Designing a nanobody against an Acb2/Tad1 hairpin domain-containing protein

Target, an Acb2/Tad1 hairpin domain-containing protein from Pseudomonadota: MKEQHAKIKGYRDLSADEIALMNEGKDLAQKVGEFVGKLEAAEFAKSNLEVPDKRWLAIGKTDLQKGFMAVIRSIAKPTTF

Starting nanobody, numbered sequentially along the chain: QVQLVESGGGLVQPGGRLRLSCAASGFNLKYVYFQWYRQSPGTERELVAAISGSDGSTDYGDSVKGRFTISRDNAKTTVYLEMNSLKPEDTATYYCSAQGLLDRYWGRGTQVTVSS

This is the structural model for those sequences.
Amino acid sequence: MKEQHAKIKGYRDLSADEIALMNEGKDLAQKVGEFVGKLEAAEFAKSNLEVPDKRWLAIGKTDLQKGFMAVIRSIAKPTTF
Amino acid sequence: QVQLVESGGGLVQPGGRLRLSCAASGFNLKYVYFQWYRQSPGTERELVAAISGSDGSTDYGDSVKGRFTISRDNAKTTVYLEMNSLKPEDTATYYCSAQGLLDRYWGRGTQVTVSS
Repeated sequence: MKEQHAKIKGYRDLSADEIALMNEGKDLAQKVGEFVGKLEAAEFAKSNLEVPDKRWLAIGKTDLQKGFMAVIRSIAKPTTF
Repeated sequence: QVQLVESGGGLVQPGGRLRLSCAASGFNLKYVYFQWYRQSPGTERELVAAISGSDGSTDYGDSVKGRFTISRDNAKTTVYLEMNSLKPEDTATYYCSAQGLLDRYWGRGTQVTVSS
């Protein structure tokens, strides 16, 4: 059986300050997600004359998700690929 | 553990009222975008109402605008849907949803039936 590297799973113990920074990043991501969610909801709920372009919104959402995941991960300084 | 639990559904006559509740637990709710969706058999889920966790701004589907009100009680971490002037067309399973950029969560749903 191939041993997972069970002793270390790509992360080290985090300090209280590092945990606080990661939580701050997650809070910011939640706020961005709130905005994206409002734009996604516009096609169902609003009487606006314009609905956001779905293709650009999907591209933007994906890029924001990837960006936030990378930035938050950078605080943890993972030790594996 | 993140959970959303809906309650308050039931059987009501046309013109009646119901108040749905969605109790949220297990995550930071500060910036969560809360939504109520509904679904009738054979249809896709339809957005009913939404409320911003950060500023309390609301959105409503055209079919419920003026009849339904979404609200949030931050102290109890609960989202409400006040449903007035109910019509048979409002019959559906109602779902609470919490959406962030990285995650989306759904409750199990509560049944609302409007029938004479």

All structures and effects on binding here are a model's predictions, plausible guesses rather than measurements.

The first design makes the replacement D55G in the binder's CDR2 and is expected to be a weaker binder than its parent, the starting sequence. It removes a negative charge and loosens the backbone, but neither version docks reliably, so contacts cannot explain the loss.

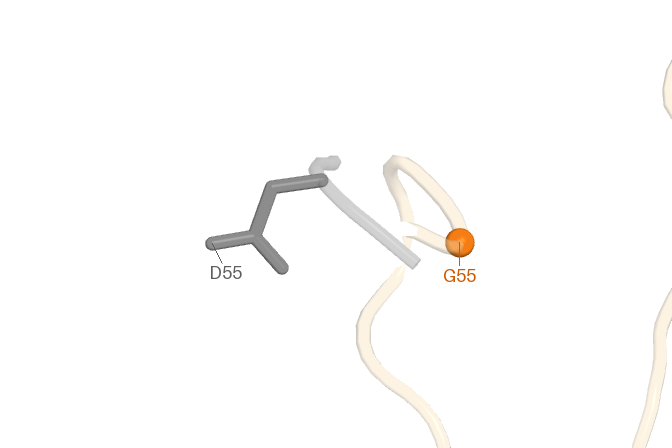
D55G, with the old binder laid onto the new pose and no target residue near enough to draw; close-ups show old side chains in gray, new ones in orange and target residues in blue. Only one of the repeated predictions is pictured each time, with dashes for its possible hydrogen bonds; the description keeps to bonds found in a majority of the models.

Y31D, in CDR1, leaves predicted binding about the same. An acid takes the place of an aromatic ring, and the binder's position on the target remains uncertain. The starting sequence stays the parent.

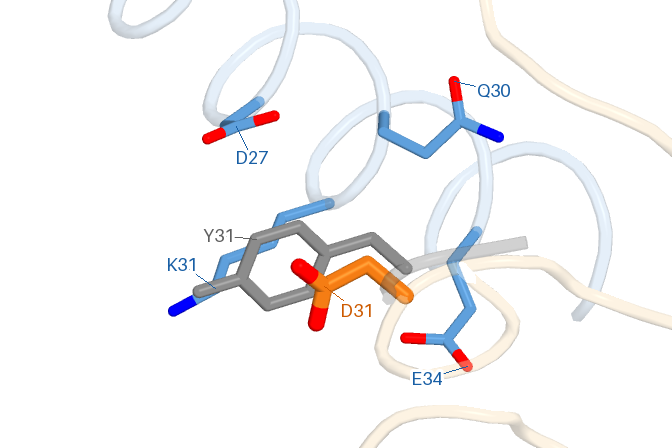
Y31D beside target D27, Q30, K31 and E34.

Combining Y31R and Y33D in CDR1 with S54H in CDR2 gives a predicted loss. Charged side chains replace both tyrosines and a ring replaces a small hydroxyl group. With no dependable pose, the cause cannot be located.

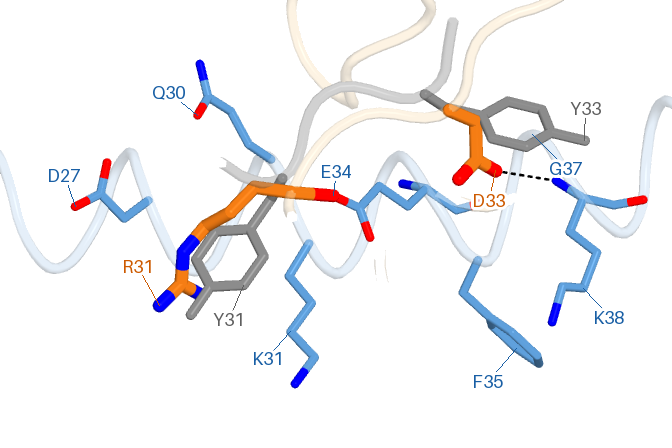
Y33D and Y31R with target residues including D27, K31, E34 and K38.

N28P and Y33F in CDR1, together with S52N in CDR2, are disfavored by the calculation. Proline restricts the loop, phenylalanine lacks tyrosine's hydroxyl, and asparagine is a larger polar group than serine. Docking stays unresolved and offers no explanation.

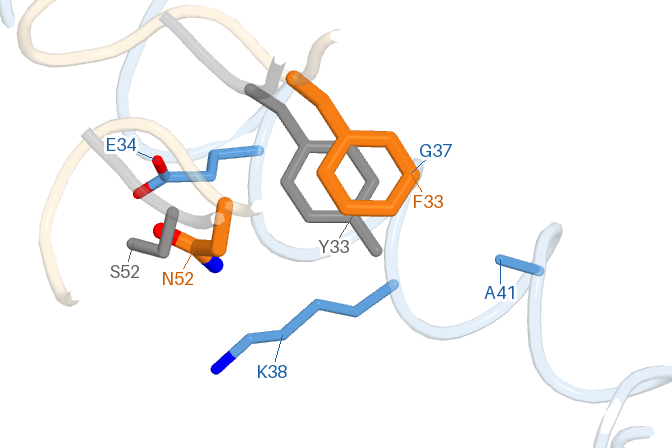
Y33F and S52N near target E34, G37, K38 and A41.

With Y31V, the calculation finds essentially no change. This design does take up a defined pose, with the valine resting against Q30 and K31 of the target, but that brings no predicted advantage and the replacement is not kept.

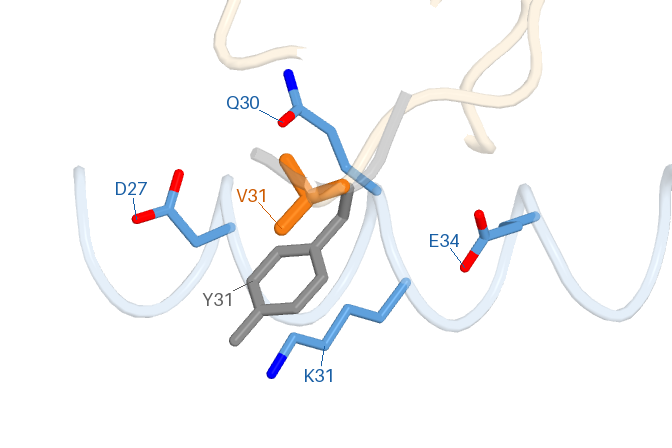
Y31V among target D27, Q30, K31 and E34.

A design carrying N28D and Y33F in CDR1 and L101V in CDR3 is expected to bind more weakly. It adds an acid, removes a hydroxyl and shortens a hydrophobic side chain. Like the parent, it has no trustworthy placement from which to read a reason.

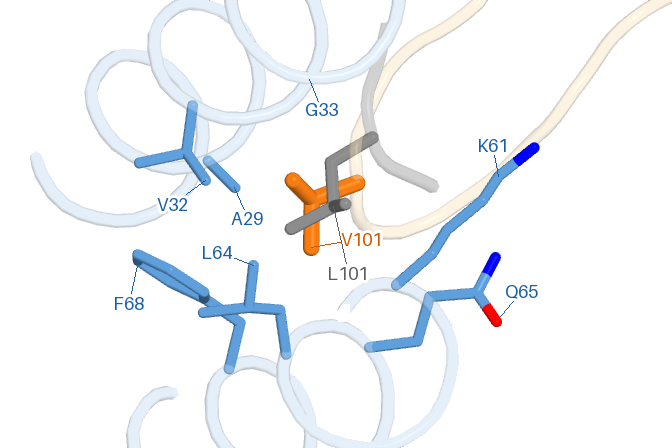
L101V with target residues including V32, G33, L64, Q65 and F68.

S52F in CDR2, with Q99K and L101M in CDR3, is a predicted loss. The design gains an aromatic ring, a positive charge and a more flexible hydrophobic chain, yet still fails to settle on the target. No single replacement can be blamed.

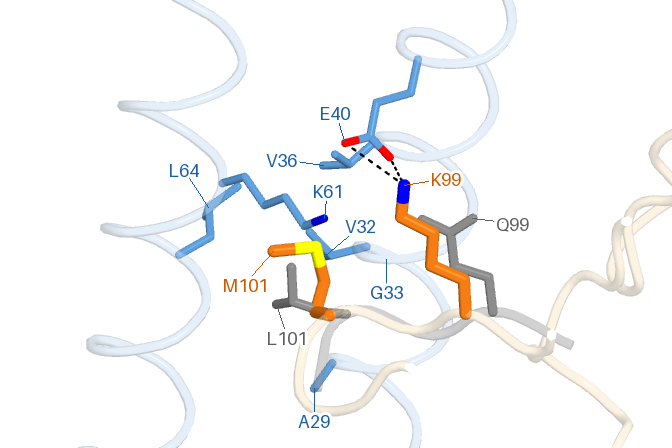
L101M and Q99K with target residues including V32, V36, E40 and L64.

L101G alone is favored by the calculation and becomes the parent. The binder now has a defined pose, in which the backbone of G101 hydrogen-bonds to target Q30. The neighboring L102 lies against target V32, G33, V36, L64, Q65 and F68, a largely hydrophobic helical patch, and its backbone bonds to Q65. Glycine's flexibility may let CDR3 turn so that this leucine reaches the patch.

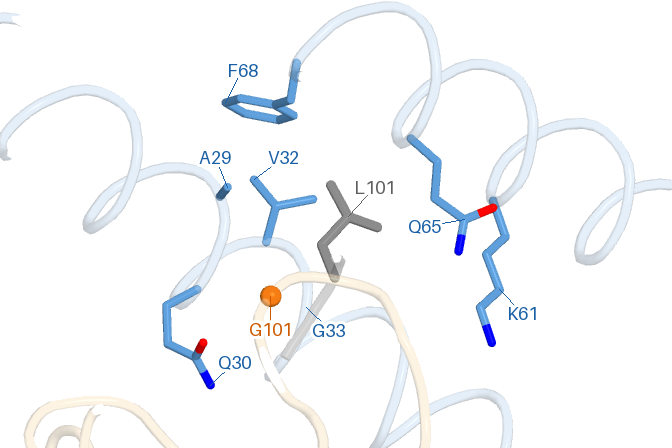
L101G with target residues including Q30, G33, Q65 and F68.

S54L in CDR2, with G100S and L102A in CDR3, produces a large predicted loss. In the parent, S54 hydrogen-bonds to target E34 through both side chain and backbone, G100 grazes target Q30, and L102 fills the hydrophobic patch. The new design has no reliable pose. Removing the hydroxyl and trimming the leucine could each be costly, and their effects cannot be separated.

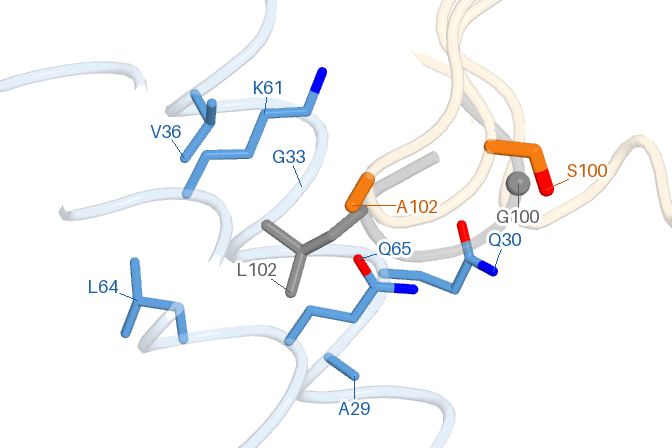
L102A and G100S with target residues including Q30, V36, L64 and Q65.

Y31K in CDR1, with G101L and L102F in CDR3, is expected to make a stronger binder, and all three are carried forward. Y31 lay against target D27, Q30 and K31; the binder's new lysine forms a salt bridge with D27. The pose shifts, and the restored L101 takes over much of the former role of L102, contacting target G33, L64, Q65 and F68 and bonding to Q65 through its backbone. F102 lies against target Q65 and M69.

Elsewhere, binder Q99 gains a hydrogen bond to target E40. Binder R45 and L47 lose their packing on target F44 and A41, respectively, and binder S52 loses a hydrogen bond to target K38. The charge pair and the new hydrophobic fit may outweigh these losses, though the credit belongs to the combination.

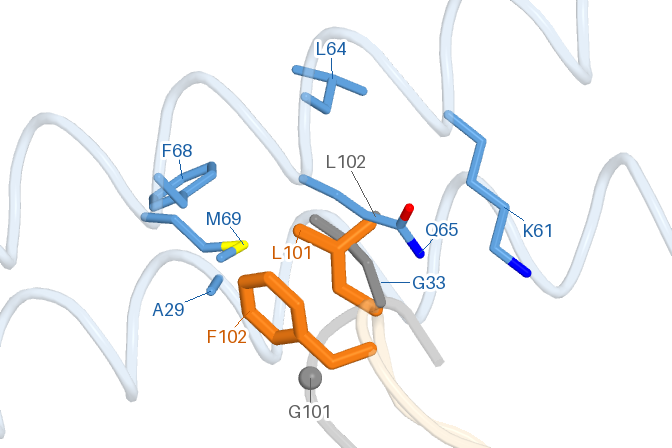
L102F and G101L with target residues including L64, Q65, F68 and M69.

L101W is strongly disfavored by the calculation. Tryptophan keeps the contacts with target G33, L64 and Q65, reaches A29, V32 and K61, and adds a hydrogen bond to the A29 backbone, but it loses F68. The rigid double ring probably fits this patch less well than leucine, despite touching more of it.

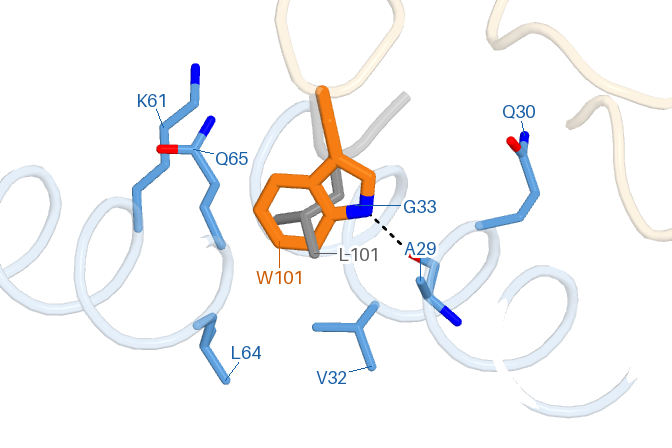
L101W with target residues including A29, V32, K61, L64 and Q65.

For S52F and S57T in CDR2 plus L101M in CDR3, the prediction is a loss. F52 exchanges serine's hydrogen bond to target E34 for packing against E34 and K38, while T57 gives up a faint contact with K38. M101 keeps the leucine's contacts and adds target V32. These modest differences do not reveal which replacement hurts.

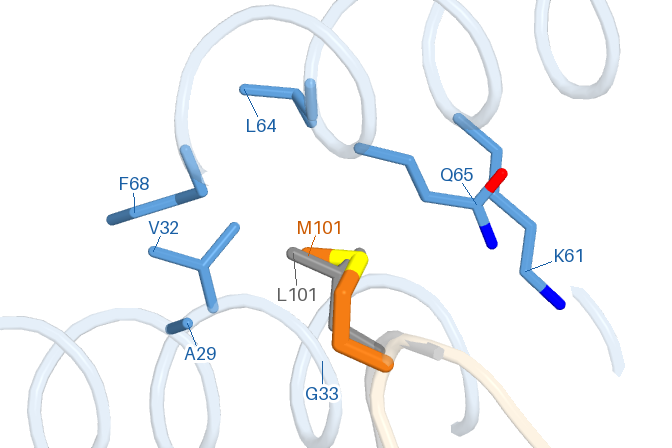
L101M with target residues including V32, L64, Q65 and F68.

K31D and Y33H in CDR1, with S54T in CDR2, are expected to weaken binding greatly. The parent's K31 pairs with target D27, its Y33 lies over target E34, G37 and K38, and its S54 bonds to E34. The new design no longer docks convincingly. Aspartate would likely repel D27, although the smaller ring at 33 and the branched side chain at 54 may also contribute.

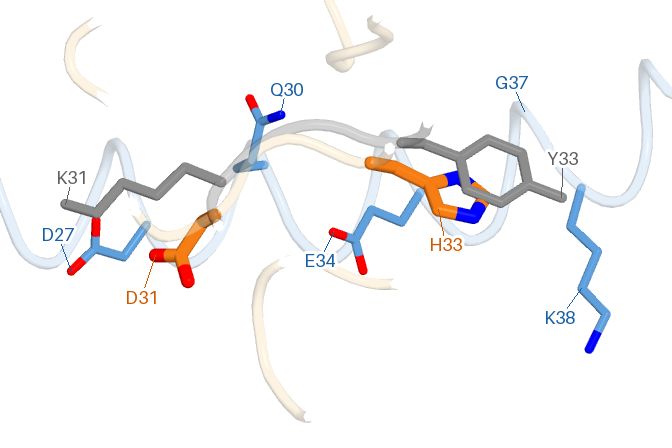
Y33H and K31D with target D27, Q30, E34, G37 and K38.

Y33H, S54K and G100S, one in each CDR, also give a large predicted loss. The defined pose disappears even though binder K31 is retained. Lysine could in principle pair with target E34, but may be too long to stand in for the serine's close hydrogen bond. Histidine offers less surface than tyrosine, and serine adds bulk where G100 brushed target G33.

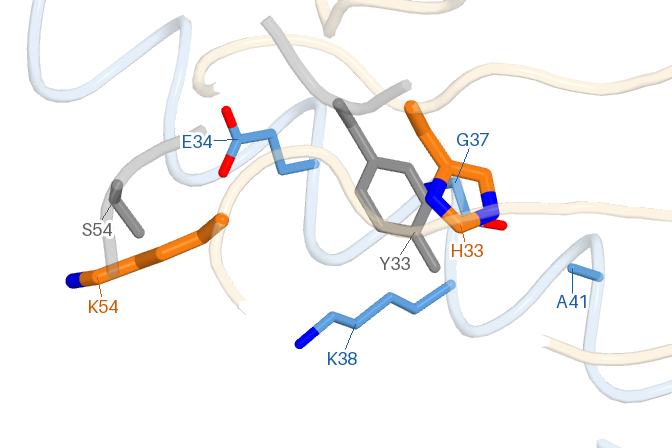
Y33H and S54K near target E34, G37, K38 and A41.

S52F in CDR2, with G100D and D103N in CDR3, is a predicted gain and gives the new parent. F52 again trades the hydrogen bond to target E34 for packing along E34 and K38, whose side-chain carbons can support a ring. D100 loses glycine's light touch on target G33, position 103 makes no lasting contact before or after, and binder L101 slips off target F68. The phenylalanine is the likeliest contributor, but this design does not isolate it.

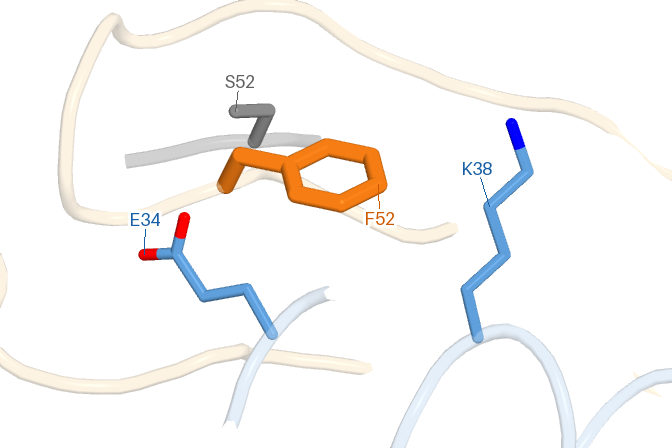
S52F against target E34 and K38.

The calculation disfavors Y33S in CDR1, G53S in CDR2 and Q99Y in CDR3 taken together. S33 only skims target E34, where tyrosine covered E34, G37 and K38. S53 keeps the backbone bond to E34 and adds hydrogen bonds to target Q30 and E34, while Y99 swaps the bond to target E40 for contact with G37. Binder L101 gains target V32 and F68, but in the framework E46 loses its packing and salt bridge with target K46, and L47 its backbone bond to target F44. The new contacts apparently fail to compensate.

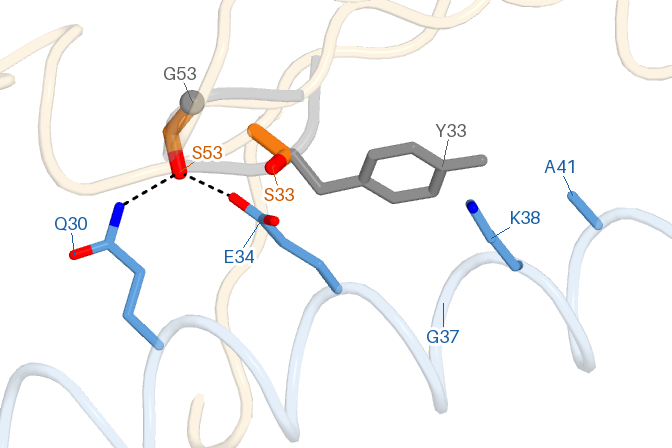
Y33S and G53S with target Q30, E34, G37, K38 and A41.

With Y33R in CDR1 and F52V and G53M in CDR2, the design is expected to be a much weaker binder. All three parent residues contact target E34, the rings by packing and the glycine through its backbone. No dependable pose survives, plausibly because both rings are removed while a long side chain enters a tight space.

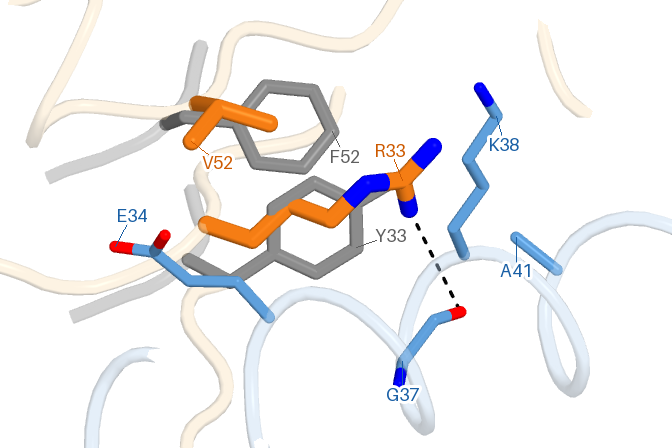
Y33R and F52V near target E34, G37, K38 and A41.

V32R in CDR1, with Q99A and R104Q in CDR3, is favored by the calculation, and this design becomes the parent. V32 lightly touched target Q30 and E34, whereas R32 brushes only Q30. Positions 99 and 104 lose their hydrogen bond and faint contact, respectively, with target E40. Binder Y33 loses its packing on target K38, binder D59 loses its salt bridge to that lysine, and binder D55 comes close to the like charge of target E34. The contacts do not account for the gain.

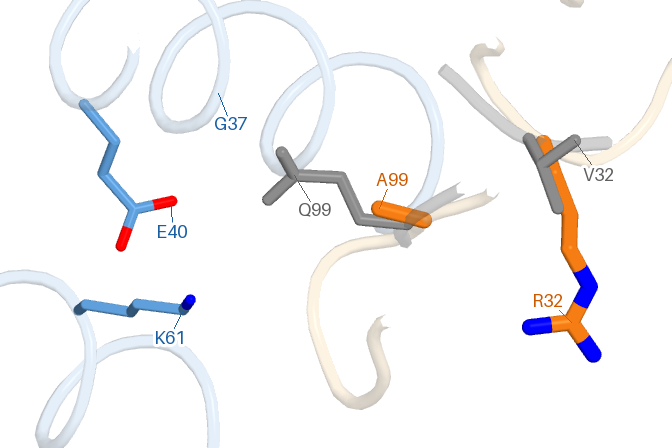
Q99A and V32R with target G37, E40 and K61.

Reverting position 52 with F52S brings a predicted loss. Serine recovers the hydrogen bond to target E34, and binder D55 is no longer close to that acid, but the packing on E34 and K38 is gone. This single replacement suggests that, in this parent, the ring is worth more than the hydrogen bond.

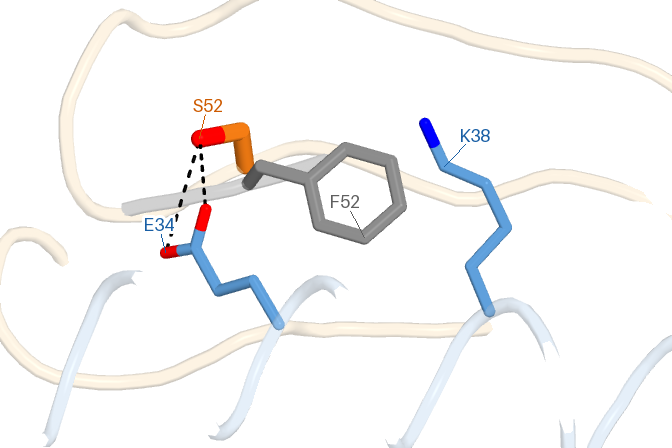
F52S beside target E34 and K38.

The best design is therefore the one that introduced V32R, Q99A and R104Q, and it also carries Y31K, S52F, G100D, L102F and D103N. It is expected to be a far stronger binder than the start, and its interface is modelled with confidence.

Final design: QVQLVESGGGLVQPGGRLRLSCAASGFNLKKRYFQWYRQSPGTERELVAAIFGSDGSTDYGDSVKGRFTISRDNAKTTVYLEMNSLKPEDTATYYCSAADLFNQYWGRGTQVTVSS

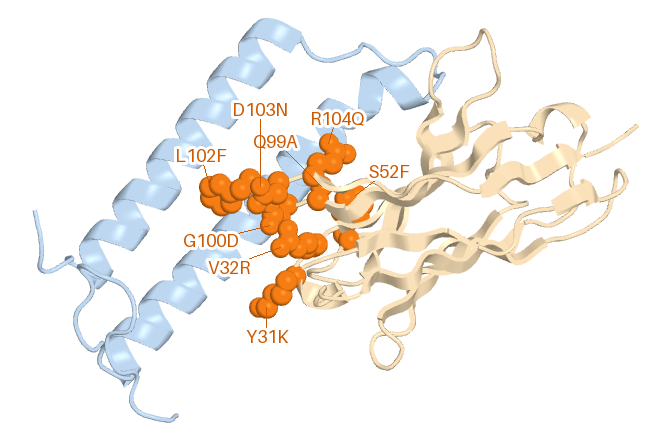
The final complex, with the target pale blue, the binder pale orange and side chains that differ from the start as orange spheres.

The predictions favor a binder that covers the target's hydrophobic helical patch with CDR3. Leucine at 101 lies against target G33, L64, Q65 and F68 and bonds to Q65 through its backbone, while phenylalanine at 102 extends to M69. Tryptophan at 101 is strongly disfavored.

Around target E34, the calculation favors aromatic rings at binder 33 and 52 and small residues at 53 and 54. Y33 covers target E34 and G37, F52 covers E34 and K38, and G53 and S54 supply hydrogen bonds to E34. Further along that helix, binder K31 pairs with target D27 and the backbone of binder K30 bonds to target Q30. The framework holds the other end of the site, with Y37 and L47 on target F44 and E46 paired with target K46.

The predictions argue against replacing binder Y33, G53 or S54, or placing an acid opposite target D27, although the losses behind this advice come from combined replacements. Hydrogen bonding to target E40 appears dispensable, and added contacts alone are a poor guide to predicted binding.